Interviewer: The target is a plasmid stabilization protein from the Microgenomates group: MYSLTYSPRAQKALRKLPKEYQSLILKKLAALRDNPKPRGYDKIAARMPPLYRIRIGDYRVFYFIDEQLKEVIVVDVKRRTTQTYRH

The starting binder is a nanobody: QVQLQESGGGLVQAGGSLRLSCAASGTIDSYLEMGWYRQAPGKEREFVATISRGGDTNYADSVKGRFTISRDNAKNTVYLQMNSLKPEDTAVYYCAVGVRLVGRISMRPLYWGQGTQVTVSS

Structure prediction before any mutation:
């Protein structure tokens, strides 16, 4: 099981979210402790070390994985900058 | 994949200066900081200095005012200018890349260099 830690930027970003998204995102983040590469994750392989990303509703969560220490480090939570069009 | 190559270590007399360099292979993500740690014989590795991509710096109290960390983003290189060296600065100096965590002035290292020896004689 991985430990879960936060950068100051990620902590501030989480606190600014609407309450309904906070509980959803925190639940999804807790699941990273069991599996840091869940279905639908992205790996930004051009980065050193690799940056990982998962989508949660209108938000994306960015994190690093330390495999030696079994640690997931959440570094940002961003709302999508691209507009979503309804059909 | 991640390689950090330190250089600039050596033997120097007390009161002298050295400049360490650390080149990273590839681009360091903007969420990451680069920095220096050191390990003296019989001691645990300790934080020395860190610098963000934007140039924000932090120093251990023991080196503040004597050491200066700087960064060249185009070269993916970090430097440590060490002035007024003391025998207690004798250690292996490690370059690191890592993430700043809540409640810490240092970072959580994710990748380490091989280290470079600095020896300060009295």
């Amino acid at each position: 099981m991985y430990s879960l830690t936060y950068s100051p930027r990620a902590q501030k970003a989480l606190r600014k979210l609407p309450k309904e998204y906070q509980s959803l995102i925190l639940k999804k983040l807790a699941a990273l402790r069991d599996n840091p590469k869940p279905r639908g994750y992205d790996k930004i392989a051009a980065r050193m070390p690799p940056l990982y990303r998962i989508r949660i509703g209108d938000y994306r969560v960015f994190y690093f994985i330390d495999e030696q220490l079994k640690e997931v480090i959440v570094v940002d939570v961003k709302r999508r900058t691209t507009q979503t069009y309804r059909h | 994949q991640v390689q950090l190559q330190e250089s600039g270590g050596g033997l120097v007399q007390a009161g002298g200066s050295l400049r360490l360099s650390c080149a990273a292979s590839g681009t360091i993500d903007s969420y990451l900081e680069m920095g220096w740690y050191r390990q003296a014989p019989g001691k645990e590795r300790e934080f020395v200095a860190t610098i963000s991509r934007g140039g924000d710096t932090n120093y251990a109290d023991s080196v503040k005012g004597r050491f200066t960390i700087s960064r060249d983003n185009a070269k993916n290189t970090v430097y440590l200018q060490m002035n007024s060296l003391k025998p207690e600065d004798t250690a292996v100096y490690y370059c690191a890349v890592g993430v700043r965590l809540v409640g810490r002035i240092s970072m959580r290292p994710l990748y380490w260099g091989q280290g470079t020896q600095v020896t300060v004689s009295s």

Where do they meet?

Designer: Binder loops CDR1 and CDR3 cover target strands bearing Phe64, Ile73 and Val75, a hydrophobic patch bordered by acidic Asp66, Glu71 and Asp76. They also reach the target's Arg47 to Pro49 loop and Tyr6 to Gln11 stretch. Numbering is sequential along each chain, not by antibody convention. All structures and outcomes here are computer predictions, not measurements.

Interviewer: Our template is the best binder so far. Is changing its Tyr31 to Phe and Arg108 to Tyr an upgrade?

Designer: No, a large predicted downgrade. The mutant gives up the hydroxyl that can hydrogen-bond to target Asp76 and the charge that pairs with target Glu71. Either loss could matter, but no reliable complex emerges.

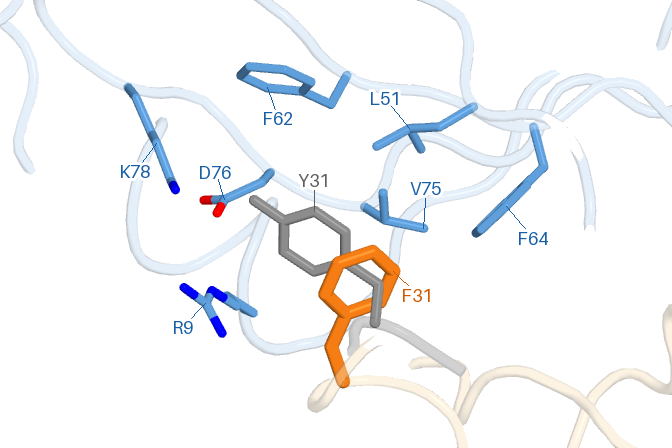
Tyr31 to Phe near target Phe64 and Asp76, with the old side chain gray, the new orange and target residues blue. These views use one predicted model apiece and draw its polar contacts as dashes; the text counts only contacts that most of the models share.

Interviewer: Do Tyr31 to Asp and Leu101 to Ile improve complementarity?

Designer: No, predicted binding worsens sharply, leaving the placement uncertain. Binder Leu101 only grazes the target, so I suspect the other change, which replaces a well-packed ring with an acid beside target Asp76.

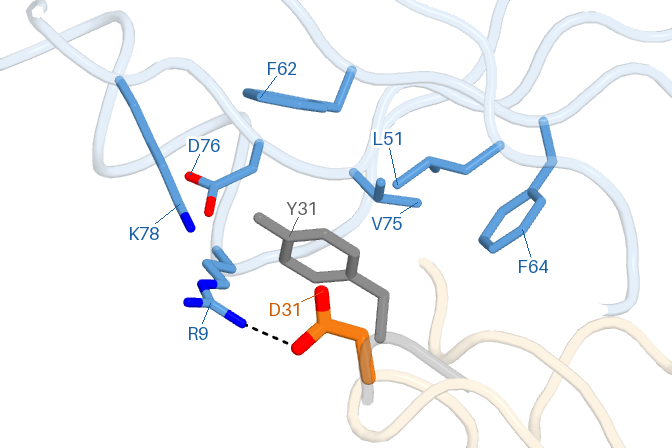
Tyr31 to Asp near target Arg9, Phe64 and Asp76.

Interviewer: Do Tyr31 to Trp and Leu110 to Ile tend to improve or spoil binding?

Designer: They tend to spoil it in the prediction. Both original side chains rest against target Phe64. The new shapes may fit less well, though the modelled arrangement is too uncertain to tell.

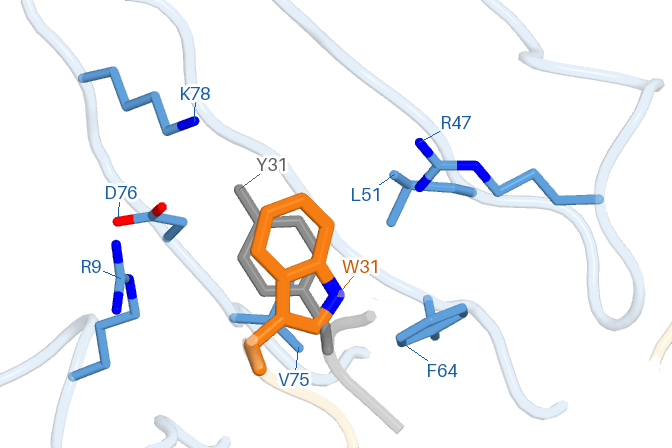
Tyr31 to Trp near target Leu51, Phe64 and Asp76.

Interviewer: Should Tyr31 to Ile with Arg100 to Tyr keep, gain or lose binding?

Designer: It is expected to lose a great deal. Isoleucine cannot supply tyrosine's hydrogen bond, and binder Arg100 normally lies against target Pro8. Without a dependable structure, the cause stays open.

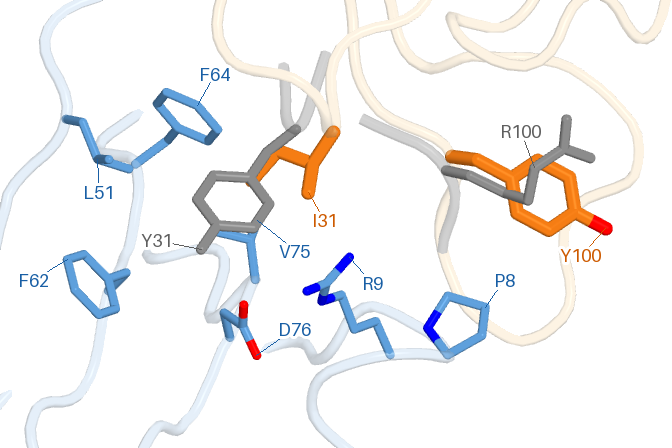
Tyr31 to Ile and Arg100 to Tyr near target Pro8, Phe64 and Asp76.

Interviewer: Is Ser30 to Trp with Leu101 to Ile a gain or a loss?

Designer: A predicted gain, and both substitutions enter the template. In CDR1, Ser30 has no stable partner, whereas tryptophan reaches target Arg9, Phe62 and Lys78 and hydrogen-bonds to Asp76. In CDR3, Ile101 settles against target Thr5 and Ile73, perhaps because its branched shape suits an extended backbone. Binder Arg104 and Arg108 also gain salt bridges to target Glu71 and Asp66, respectively. Neither substitution can take sole credit.

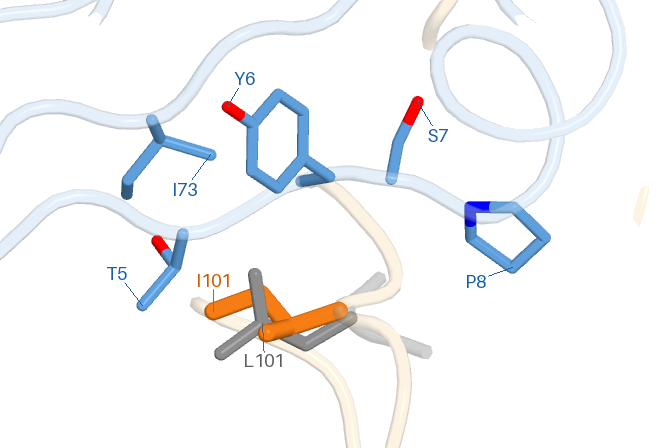
Leu101 to Ile near target Thr5 and Ile73.

Interviewer: Where does Val102 to Asn with Arg104 to Asn stand against this template?

Designer: Far behind in predicted binding. Binder position 102 keeps its backbone hydrogen bond with target Tyr6 and adds a bond to Gln11, but retains only Pro8 among its packing partners. Asn104 loses the bridge to target Glu71. The new polar contact apparently cannot compensate.

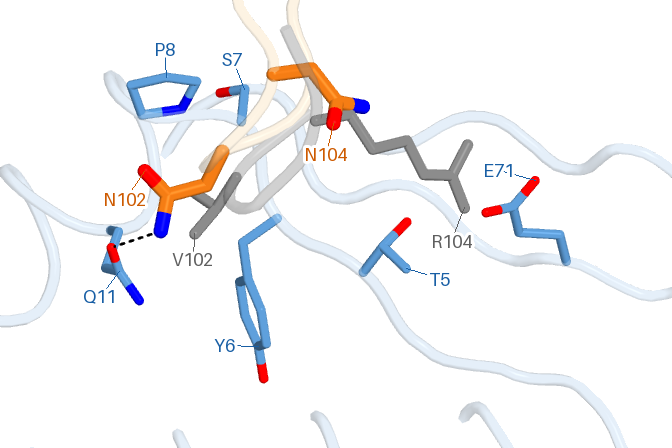
Val102 to Asn and Arg104 to Asn near target Tyr6, Gln11 and Glu71.

Interviewer: Is Asp29 to Phe with Arg104 to Gly an upgrade?

Designer: No, a steep computed downgrade. Phenylalanine lies against target Arg47, Leu51 and Phe64, but the salt bridges to target Arg47 and Glu71 disappear. Glycine may also loosen CDR3.

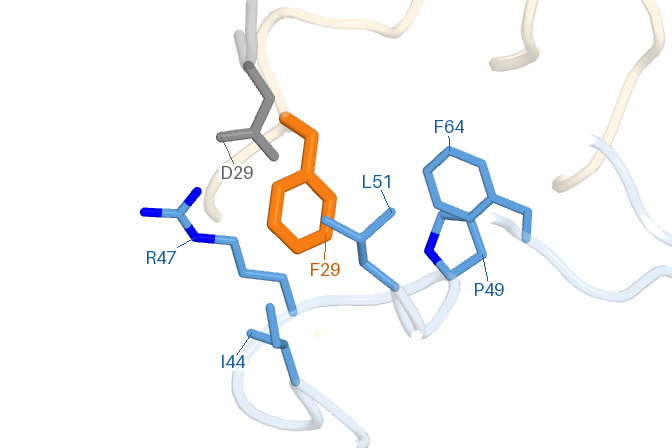
Asp29 to Phe near target Arg47, Leu51 and Phe64.

Interviewer: Do Val99 to Phe and Arg104 to Tyr improve the fit?

Designer: No, modelled binding worsens. Binder position 99 keeps target Phe64 and trades Val75 for Ile73, while binder Ile101 and Arg108 lose their hold on that isoleucine, suggesting crowding. Tyr104 finds nothing to replace the bridge to target Glu71.

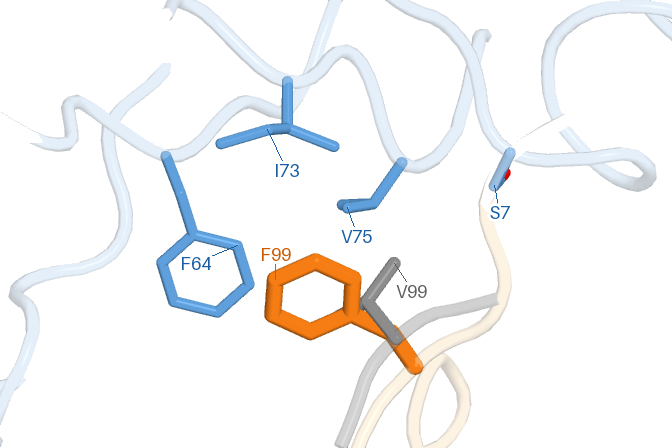
Val99 to Phe near target Phe64, Ile73 and Val75.

Interviewer: Do Val102 to Asp and Leu110 to Met help or spoil binding?

Designer: They are predicted to spoil it badly. Asp102 preserves the backbone bond to target Tyr6 but packs less, and tucking a charge there is probably costly. Met110 still touches target Pro49 but lets go of Phe64.

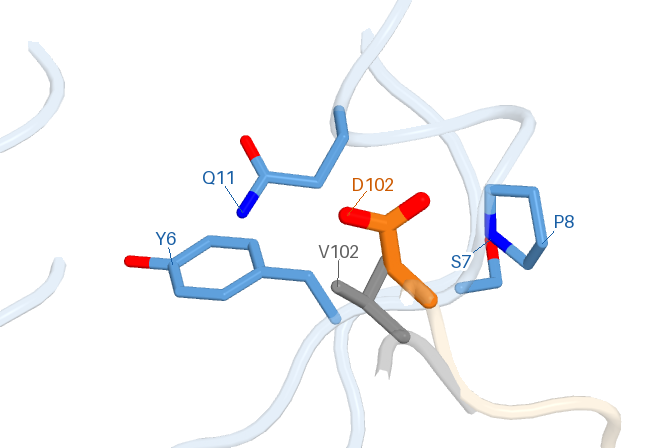
Val102 to Asp near target Tyr6, Pro8 and Gln11.

Interviewer: Would Ile101 to Leu with Val102 to Thr keep, gain or lose binding?

Designer: It is expected to lose binding. Leu101 still meets target Thr5 and Ile73. Threonine, shaped like valine, adds hydrogen bonds to the backbone of target Tyr6 and Ser7 but packs only against Gln11. Together with the asparagine and aspartate mutants, this suggests binder position 102 prefers a nonpolar side chain, although each has a companion substitution.

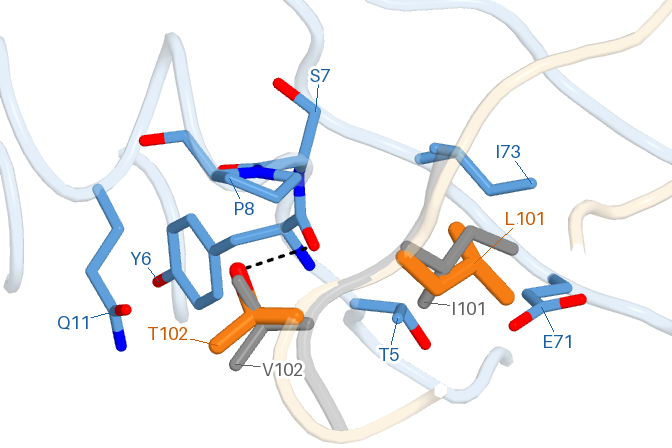
Val102 to Thr and Ile101 to Leu near target Thr5, Tyr6 and Ile73.

Interviewer: Is Trp30 to Met with Tyr111 to Leu a gain or a loss?

Designer: Seemingly neither, a predicted wash, so the template stays. Met30 merely brushes target Arg9, and Leu111 exchanges tyrosine's contacts with target Met48 for packing against Pro49. New contacts elsewhere may compensate, or the tryptophan's contacts may be dispensable.

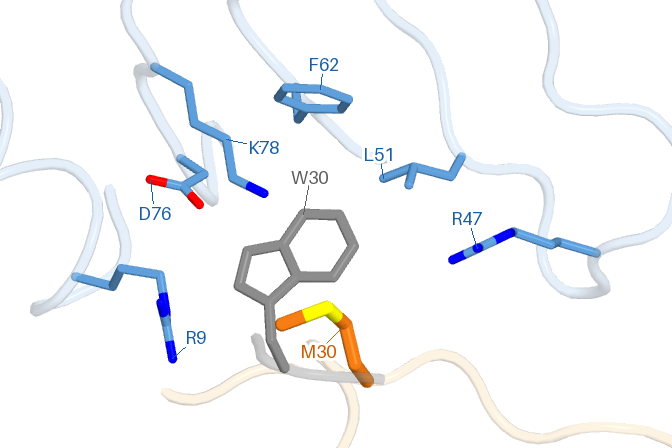
Trp30 to Met near target Arg9, Phe62 and Lys78.

Interviewer: Where does Asp29 to Asn with Leu110 to Trp stand?

Designer: Ahead in predicted binding, and both substitutions join the template. Asn29 gives up the salt bridge to target Arg47 but packs against it and Phe64, and hydrogen-bonds to the backbone of target Met48 and Pro49. Binder Thr27 and Ile28 also bond to that loop, while Trp30 leaves its earlier partners. Trp110 extends leucine's contacts with target Pro49 and Phe64 to Ile65 and Asp66. The broader ring, the rearranged CDR1 or both could be responsible.

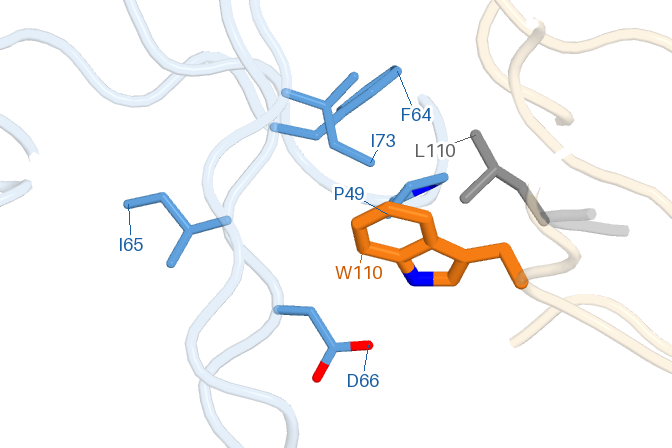
Leu110 to Trp near target Pro49, Phe64, Ile65 and Asp66.

Interviewer: Is Thr27 to Leu with Leu32 to Asn an upgrade?

Designer: No, a major predicted downgrade. In the template, Thr27 holds target Arg47 and Met48, and Leu32 covers target Pro49 and Phe64. Neither replacement keeps a lasting contact, and polar asparagine probably suits that greasy surface poorly.

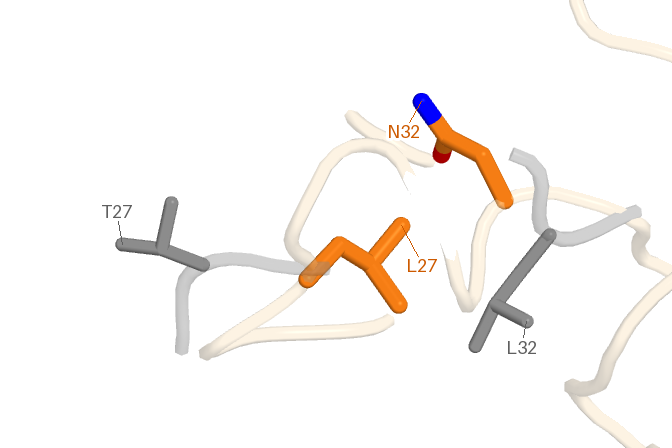
Thr27 to Leu and Leu32 to Asn, with the old binder overlaid on the new pose.

Interviewer: Do Arg108 to Gly and Tyr111 to Thr improve complementarity?

Designer: No, computed binding worsens greatly, with no trustworthy placement. Binder Arg108 bridges target Asp66 and Glu71, and binder Tyr111 covers target Met48 and Pro49. Small, neutral replacements presumably cannot do the same work.

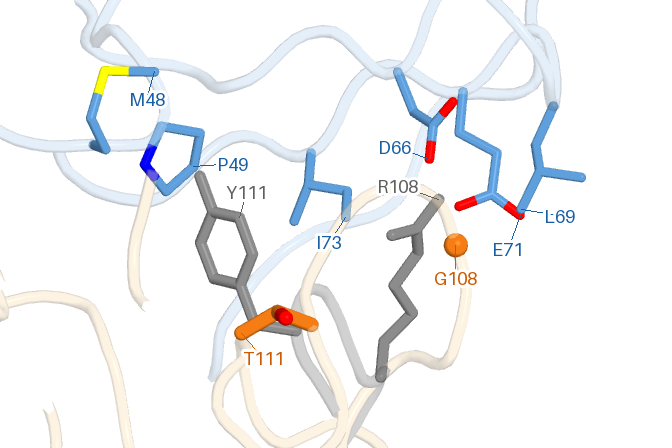
Arg108 to Gly and Tyr111 to Thr, overlaid on the template's pose near target Met48, Asp66 and Glu71.

Interviewer: Do Asn29 to Met and Tyr31 to Phe tend to improve or spoil binding?

Designer: They spoil it severely in the prediction. Met29 touches only target Leu51, and CDR1's hydrogen bonds to the target loop come undone. Phe31 keeps much of the hydrophobic packing but loses the bond to target Asp76, so packing alone seems insufficient.

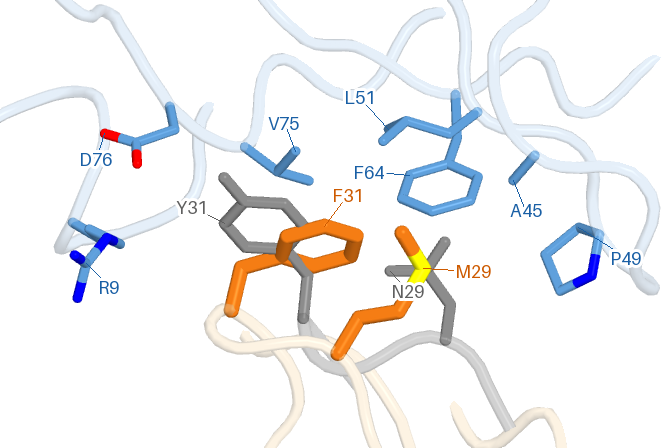
Tyr31 to Phe and Asn29 to Met near target Pro49, Leu51 and Asp76.

Interviewer: Should Tyr31 to Arg with Tyr111 to Phe keep, gain or lose binding?

Designer: It is expected to lose binding. Phe111 retains target Met48 and Pro49, which points toward the arginine. It forms a salt bridge with target Asp76, but loses packing against Arg9 and Leu51 and sits near target Lys78, which may repel it.

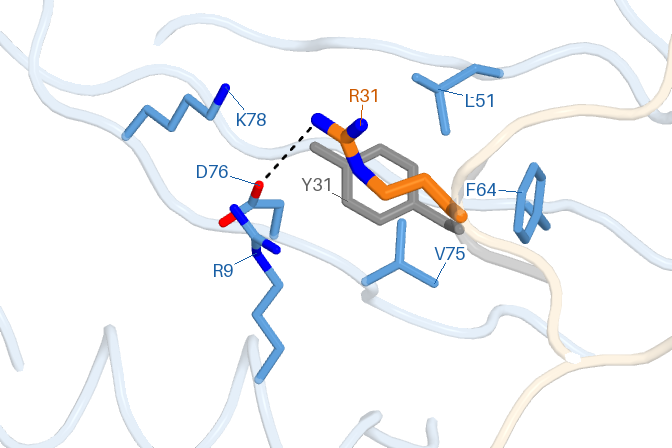
Tyr31 to Arg near target Asp76 and Lys78.

Interviewer: Is Tyr31 to Pro with Arg108 to Ile a gain or a loss?

Designer: A heavy predicted loss. Proline keeps only target Phe64 and Val75 and may distort CDR1, which loses bonds to the target loop. Uncharged Ile108 forfeits both salt bridges and scarcely reaches the target.

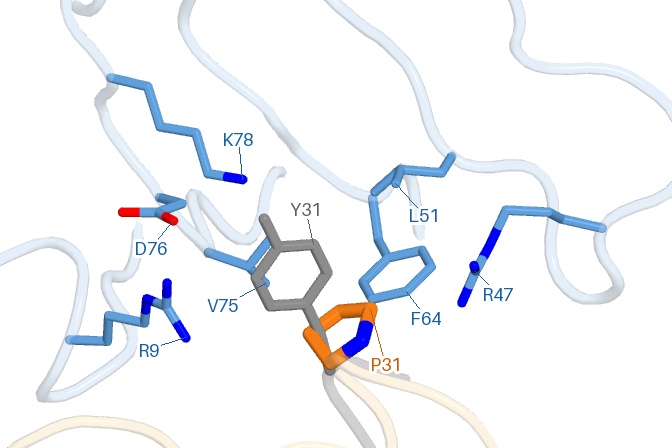
Tyr31 to Pro near target Phe64, Val75 and Asp76.

Interviewer: Which design is best overall?

Designer: The one carrying Asp29 to Asn, Ser30 to Trp, Leu101 to Ile and Leu110 to Trp. Its interface is confidently modelled, and its predicted binding is far better than the starting binder's: QVQLQESGGGLVQAGGSLRLSCAASGTINWYLEMGWYRQAPGKEREFVATISRGGDTNYADSVKGRFTISRDNAKNTVYLQMNSLKPEDTAVYYCAVGVRIVGRISMRPWYWGQGTQVTVSS

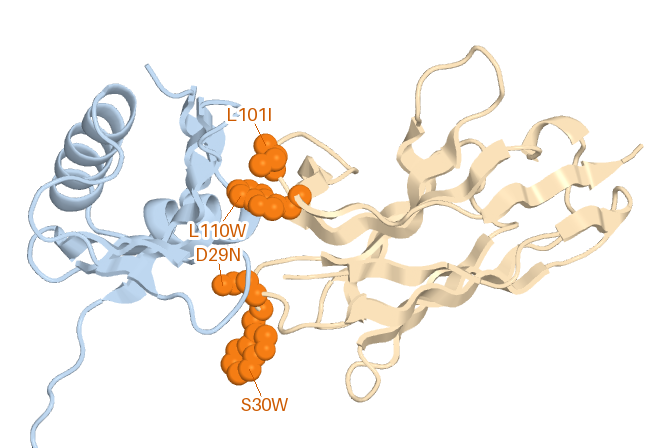
The final complex, with the target pale blue, the binder pale orange and the changed side chains as orange spheres.

Interviewer: What does this target want from a binder?

Designer: The predictions favor hydrophobic cover around target Phe64, with specific polar contacts at the rim. In CDR1, that means Tyr31 for its ring and its bond to target Asp76, nonpolar Leu32, and Thr27 and Asn29 along the target loop. Position 30 seems more forgiving.

In CDR3, they favor compact, branched Val99, Ile101 and Val102, a positive Arg108 between target Asp66 and Glu71, and broad Trp110. They argue against replacing binder Tyr31, making positions 32 or 102 polar, enlarging position 99, or removing the arginines at 104 and 108. Because the substitutions come in pairs, each single-position preference remains an inference.